Biochemist: A loop phenylalanine, met by both interface helices of a 94-residue minibinder, marks this site on the hydrogenase maturation factor HypA from Bacillota.

The target is MHELSLMQGVVNLLRKSASENNVKRITKVLLVVGEMTMAVPDALQFAFESFKEEELFRDAVLEIRMEPVRGECRDCHRSFDIKDFVFLCPFCSGPNVKVASGRDLYIDYYEGD

The starting binder is KKRFSLKQPVDEESKELLRKLQKKFLKVFRESKFSENISKKVYQFFHVLFDFFGFSEEERKYLIEKFREISKGDFSEEEIEKLFELLADFIEDN

A model of the two together, with the target as the first chain:
């Protein structure tokens, strides 16, 4: 399952950081989910529950923030929402567009003690 | 309690992502009744994917050449499916 694989990656990063910072219990995770990842928030929440048997995550609340896909035109430098996978600049109609946000899934921050 | 920032992207399985992107792209293709700039829209979408997968200039040239062998202009739905298959095979082989 796509979301389970992604959540395994999230949990691995949390374990590493918690170990490095001597954190014994995580209480909150803020996950930013780019729309281009195609990850479904409810499926991510379901996947996270399977890791709560581990002491580190037992009391953790997973918060998810969806991030829309935004483009930036390399010619006119304007930013805009990408709709329906149309990667053309709506201002100059040029094709020289890069994805500025909404591409990745990453942990914004976590809290613990 | 303390707050810790990470901001490191999580790796995503490319094959499953590509299937999901194909499904959504084809839905958009059917719904928009692509009658204008089909080639431009298809090529730009795949250039974004090439950026996403981090392909070299040589790899991009190879893929674009193969895309032109599949279609000479306005892509049909079947031709777009072949582009996704080609990309999936390319990722698996490399």

Structural biologist: All the structures and outcomes here are computed, and none has been checked by experiment. Each round mutates the parent sequence, meaning the best design so far.

Biochemist: Round one is Glu16Leu + Val48Ala. Binder Glu16 touches target His2, and Val48 rests against target Phe87. What happens?

Structural biologist: The pair is predicted to diminish binding sharply. No reliable pose emerges, so lost nonpolar contact with Phe87 is only a possible cause.

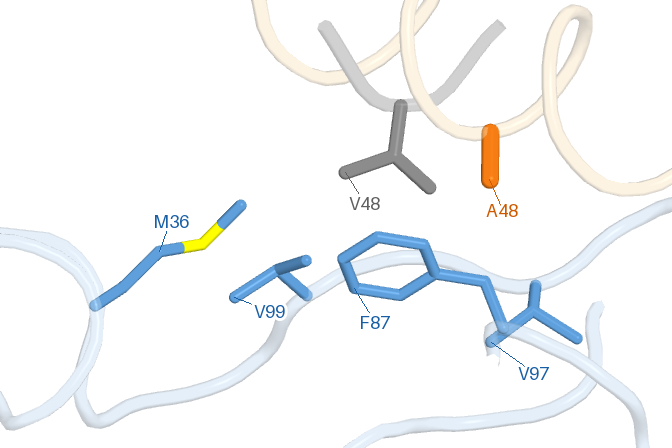
Val48Ala near target Met36, Phe87 and Val99, with the old side chain gray, the new one orange and target residues blue. Dashes in these pictures mark polar contacts in a single prediction; the description keeps to bonds found in a majority of the models.

Biochemist: What about Pro9Ala + Leu21Asp? The proline meets target Asp104, and the leucine meets target Met38 and Phe85.

Structural biologist: Predicted binding is greatly diminished, again without a dependable pose. Burying a carboxylate against nonpolar side chains is probably costly, though losing proline's rigidity may also matter.

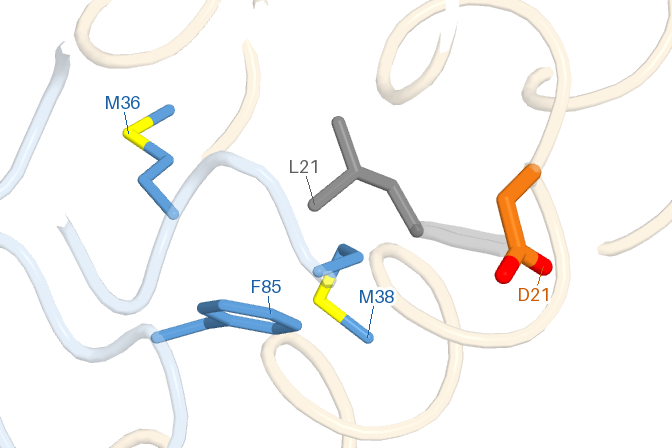
Leu21Asp laid onto the parent's pose, beside target Met36, Met38 and Phe85.

Biochemist: Lys2Thr + Lys7Ile replaces lysines whose backbones pair with target Gly112 and Ile107, respectively. Lys7 also forms a salt bridge with target Asp108.

Structural biologist: Together they are predicted to diminish binding severely. The pose shifts: Ile7 moves to target Gly9, Val10 and Leu105, while Thr2 makes little contact. The binder's strand appears to slip out of register.

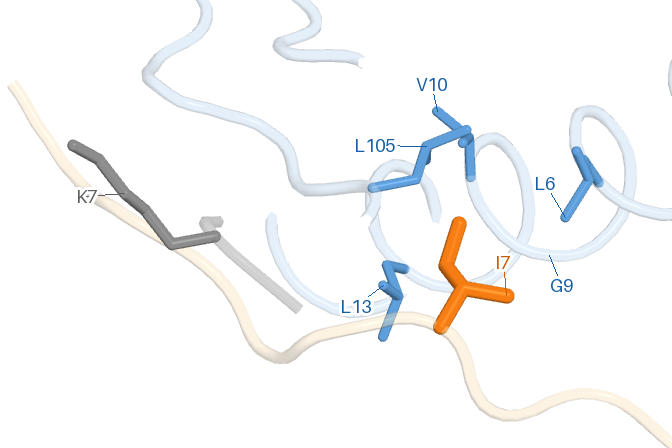
Lys7Ile near target Gly9, Val10 and Leu105, with the old binder laid onto the new pose.

Biochemist: And Val10Met? This binder valine contacts target Leu6, Gly9, Val10 and Leu105, with a backbone hydrogen bond to Leu105.

Structural biologist: It is predicted to diminish binding. Methionine keeps the bond but trades target Leu6 for Leu13, suggesting that compact valine fits this patch more snugly.

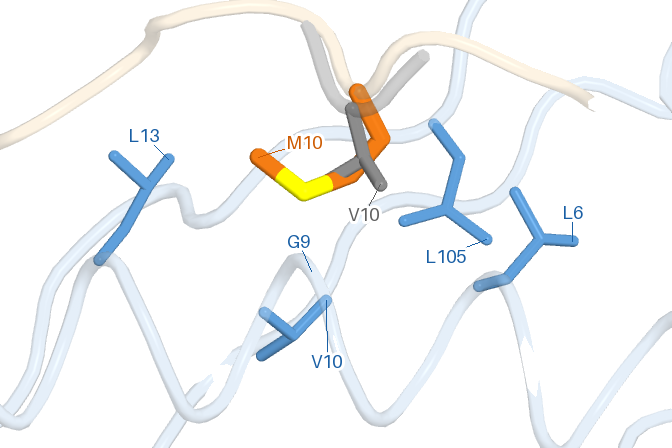
Val10Met among target Leu6, Val10, Leu13 and Leu105.

Biochemist: Gln8Ile changes a loop residue that only grazes target Leu13 and Leu105 through Ile107. How does it fare?

Structural biologist: Binding is expected to diminish. Ile8 gains contact with target Val10, Leu13 and Leu105, but binder Arg3 loses its hydrogen bond to target Tyr109 and its packing against Glu111. The local gain may come at the strand's expense.

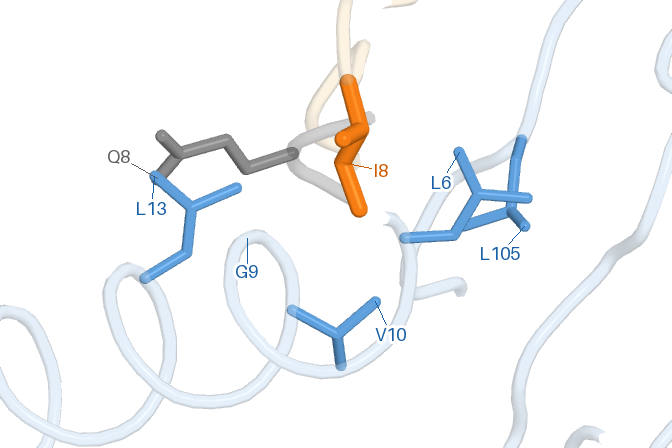
Gln8Ile near target Val10, Leu13 and Leu105, with the old binder laid onto the new pose.

Biochemist: In Val28Phe + Lys41Phe, the valine starts against target Asp84 and the lysine against target Leu88.

Structural biologist: That combination is predicted to diminish binding greatly. Both rings retain those partners and Phe28 adds target Val86, yet binder Phe25 leaves target Phe85. The extra bulk may unseat the helices from this loop.

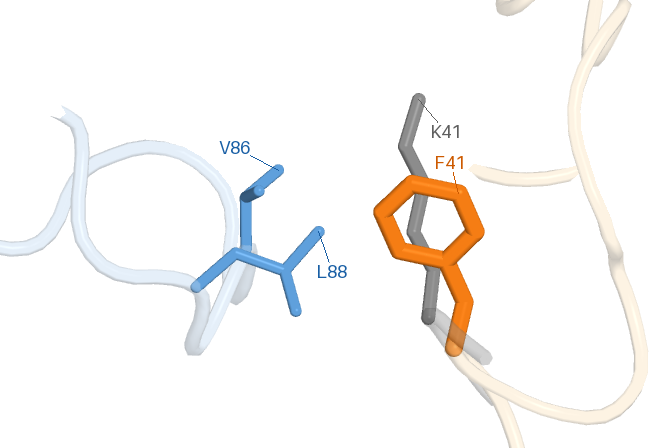
Lys41Phe beside target Val86 and Leu88.

Biochemist: What does Asp51Lys do, given that the aspartate merely brushes target Arg103?

Structural biologist: It sharply diminishes predicted binding and leaves no trustworthy pose. The sparse contacts don't explain that, although repulsion from target Arg74 and Arg103 is plausible.

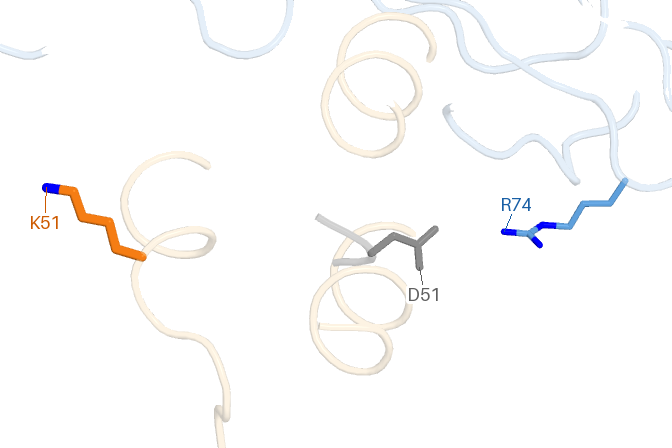
Asp51Lys laid onto the parent's pose, near target Arg74.

Biochemist: Val28Ile adds one carbon to the helix residue touching target Asp84. What follows?

Structural biologist: This is predicted to boost binding, and it enters the parent sequence. Ile28 keeps Asp84 and reaches target Phe85, probably filling a small gap. Elsewhere, binder Leu6 gains a backbone hydrogen bond with target Asp108, and binder Gln44 meets target Leu88.

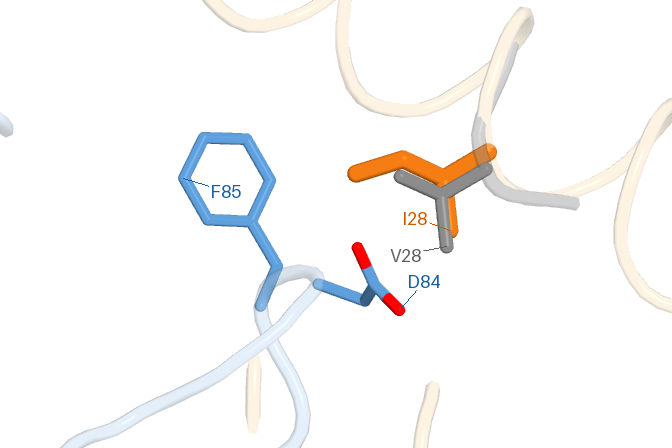
Val28Ile beside target Asp84 and Phe85.

Biochemist: How about Val48Trp? In this parent, the valine lies against target Met36 and Phe87.

Structural biologist: Modelled binding diminishes drastically. There is no reliable pose to inspect, but the indole is probably too large for the space.

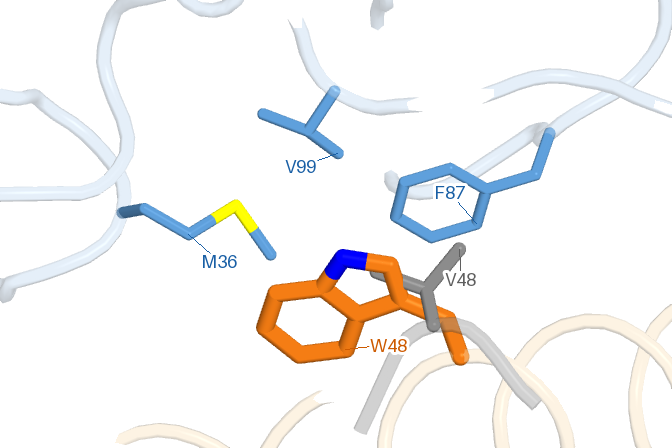
Val48Trp with target Met36, Phe87 and Val99.

Biochemist: Take Phe4Met + Glu16Asn. The ring contacts target Asn21, Val23 and Tyr110, and the glutamate contacts target His2.

Structural biologist: These are predicted to diminish binding. Met4 preserves backbone pairing with Tyr110 but loses Val23, while Asn16 scarcely reaches His2. Either loss could be responsible.

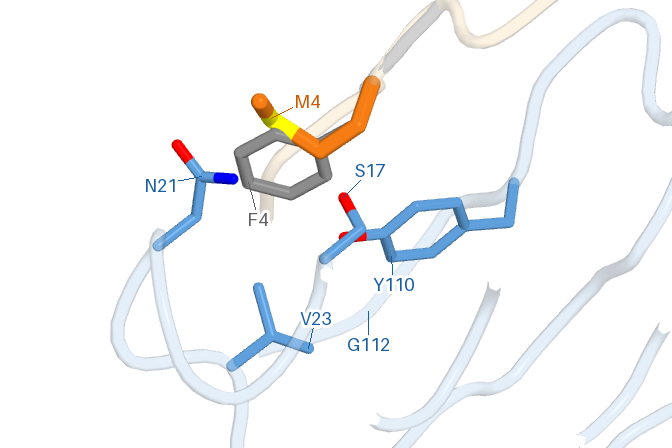
Phe4Met among target Asn21, Val23 and Tyr110.

Biochemist: And Glu12His + Val48Phe? Glu12 hydrogen-bonds to target His2 and touches target Leu6 and Thr37; Val48 still meets target Met36 and Phe87.

Structural biologist: The prediction is diminished binding. Phe48 adds target Val99, but His12 loses nearly all contact, and binder Gln44 loses its hydrogen bond to target Pro95's backbone. Those losses seem to outweigh the added packing.

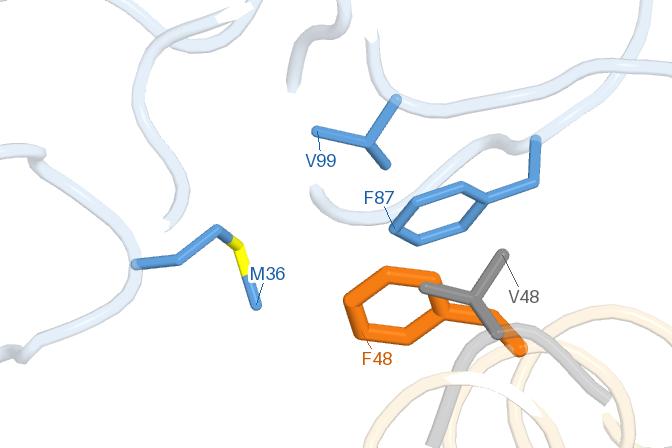
Val48Phe against target Met36, Phe87 and Val99.

Biochemist: Lys40Glu reverses a charge. The lysine leans on target Leu88 and hydrogen-bonds to target Ser93's backbone.

Structural biologist: Predicted binding is essentially unchanged, so the parent keeps lysine. Glutamate retains the Leu88 contact without the hydrogen bond, which suggests that bond contributes little.

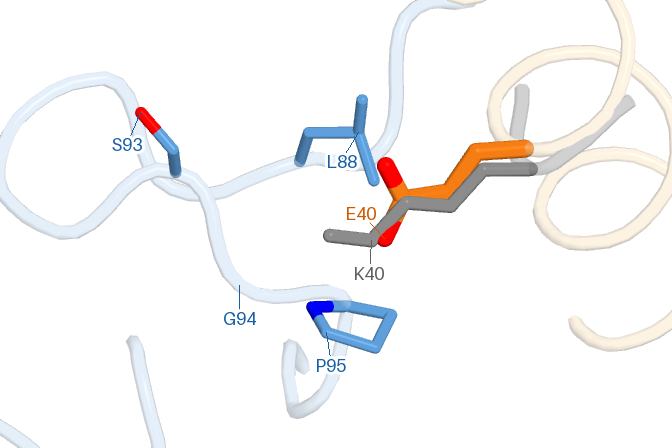
Lys40Glu near target Leu88, Ser93 and Pro95.

Biochemist: What of Leu17Pro + Phe52Tyr? The leucine covers target Thr37 and Met38, and the phenylalanine lies against target Arg103.

Structural biologist: Binding is predicted to diminish steeply. Tyr52 keeps Arg103, whereas Pro17 exchanges both partners for target His2. Proline lacks the backbone NH used in helical hydrogen bonds, making it the likelier cause, though this round cannot separate the two.

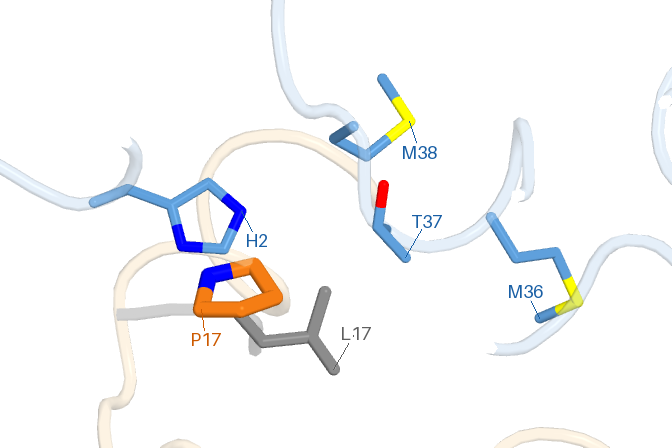
Leu17Pro beside target His2, Thr37 and Met38.

Biochemist: Phe4Tyr puts a hydroxyl on the ring that meets target Asn21, Val23 and Tyr110. Does it matter?

Structural biologist: Computed binding holds about steady, and the parent stays. Tyrosine makes the same contacts, so either ring apparently serves.

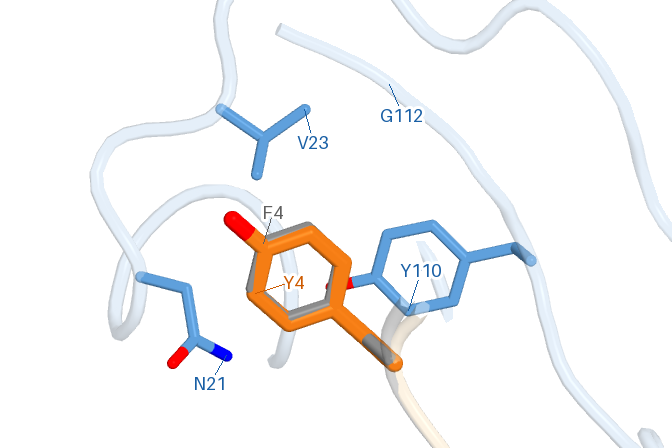
Phe4Tyr among target Asn21, Val23 and Tyr110.

Biochemist: Consider Leu6Lys + Phe25Val. Binder Leu6 nestles against target Ser17, Ile107 and Tyr110, with a backbone bond to Asp108. Binder Phe25 meets target Phe85.

Structural biologist: The pair is expected to diminish binding. Both new residues make only glancing contact, and binder Ile28 also loses Phe85. Two nonpolar patches are probably weakened at once.

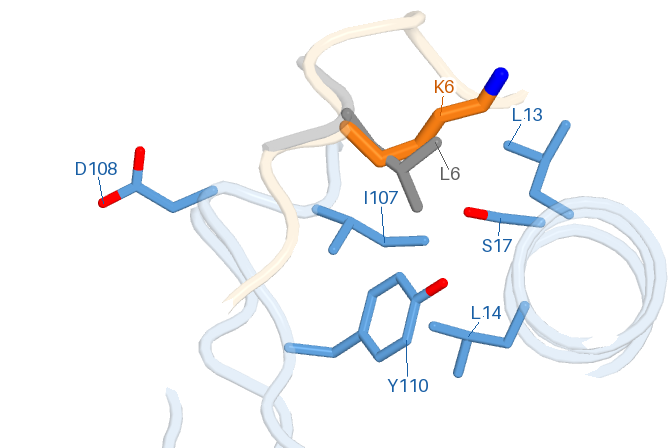
Leu6Lys near target Ser17, Ile107, Asp108 and Tyr110.

Biochemist: And Gln44Arg? The glutamine touches target Leu88 and Pro95, hydrogen-bonding to the proline's backbone.

Structural biologist: It is predicted to diminish binding greatly. Arginine bonds to target Phe87's backbone instead. Despite a new salt bridge from binder Asp51 to target Arg74, binder Glu12 loses target His2 and binder Phe25 loses target Phe85. The longer side chain may tilt the binder.

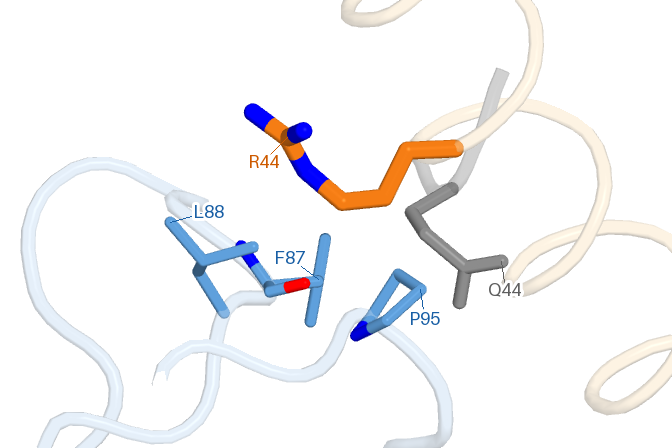
Gln44Arg beside target Phe87, Leu88 and Pro95.

Biochemist: How does Lys1Asn + Glu12Leu fare? Lys1 skims target Thr27, Gly112 and Asp113, while Glu12 engages target His2, Leu6 and Thr37.

Structural biologist: Together they boost predicted binding, and both join the parent sequence. Asn1 hydrogen-bonds to target Thr27 and the Gly112 backbone, while Leu12 keeps only target Thr37. Securing the strand's end may help, as may removing a partly buried charge, but neither mutation can be credited alone.

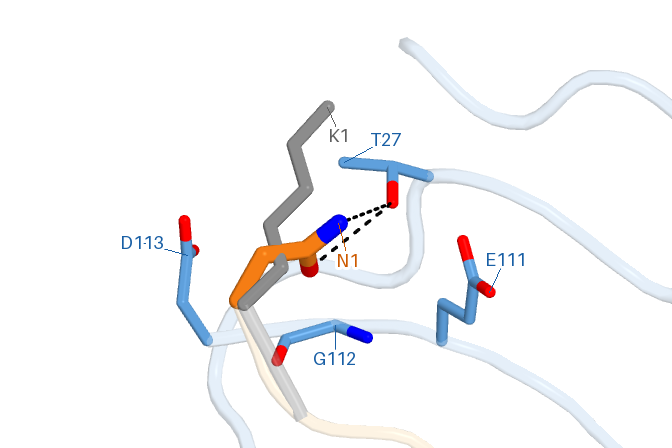
Lys1Asn near target Thr27, Gly112 and Asp113.

Biochemist: What about Val48Ile, with the valine now against target Phe87 and Val99?

Structural biologist: Binding is predicted to stay much the same, so valine remains. Isoleucine touches the same pair, and its extra carbon seems to fit without adding anything.

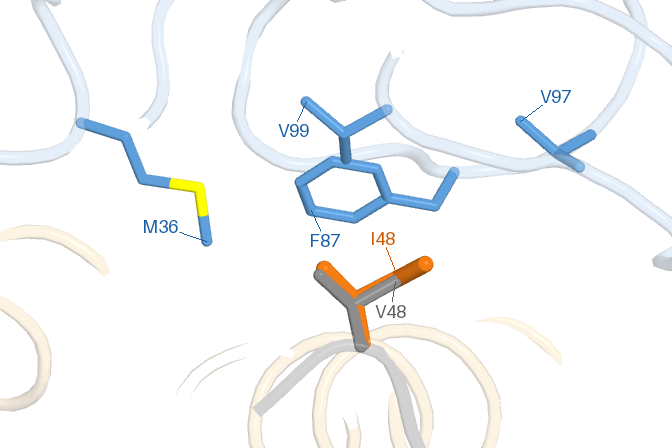
Val48Ile with target Met36, Phe87 and Val99.

Biochemist: And Lys41Phe by itself? The lysine lies across target Val86 and Leu88.

Structural biologist: That is predicted to diminish binding. The ring keeps only Val86, and binder Phe25 again loses target Phe85, as it does with Val28Phe + Lys41Phe. A flexible chain may follow this loop better than a rigid ring.

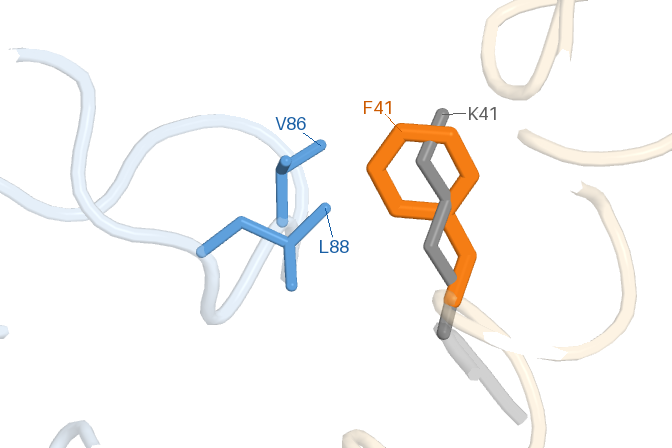
Lys41Phe as a single mutation, beside target Val86 and Leu88.

Biochemist: Which design comes out best overall?

Structural biologist: The one carrying Lys1Asn + Glu12Leu + Val28Ile. Together these are predicted to boost binding greatly over the start, with a confidently modelled interface.

Its sequence is NKRFSLKQPVDLESKELLRKLQKKFLKIFRESKFSENISKKVYQFFHVLFDFFGFSEEERKYLIEKFREISKGDFSEEEIEKLFELLADFIEDN

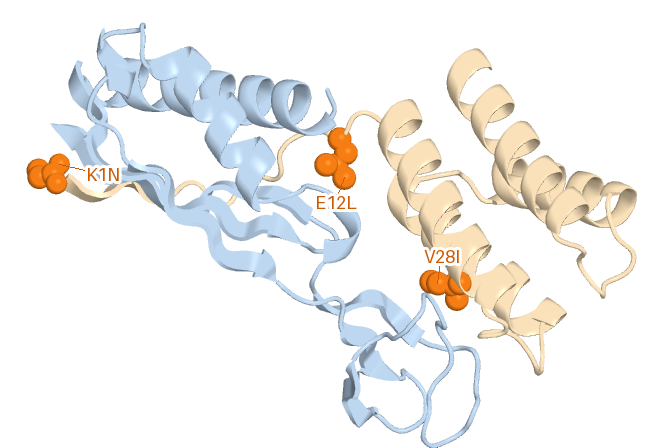
The final complex, with the target pale blue, the binder pale orange and the side chains from Lys1Asn + Glu12Leu + Val28Ile as orange spheres.

Biochemist: So what does this target want from a binder?

Structural biologist: The predictions favor two grips. One is an extended segment whose backbone pairs with target Gly112, Tyr110, Asp108 and Leu105. There the binder is best served by an aromatic ring at 4, leucine at 6 and compact valine at 10, with Asn1 and Leu12 supported only as a pair.

The other is a largely nonpolar helical face. Binder Leu17 and Leu21 cover target Met38, while binder Leu21, Phe25, Ile28 and Phe45 surround target Phe85. Position 48 suits valine or isoleucine against target Phe87, and 44 suits glutamine reaching target Pro95's backbone. Position 40 tolerates either charge.

The predictions argue against rings at binder positions 41 and 48, arginine at 44, lysine at 51 and isoleucine at 8. Paired mutations also cast doubt on charges at 6 or 21 and proline at 17. A new local contact tends not to pay when it disturbs the binder's strand or pulls its Phe25 away from target Phe85.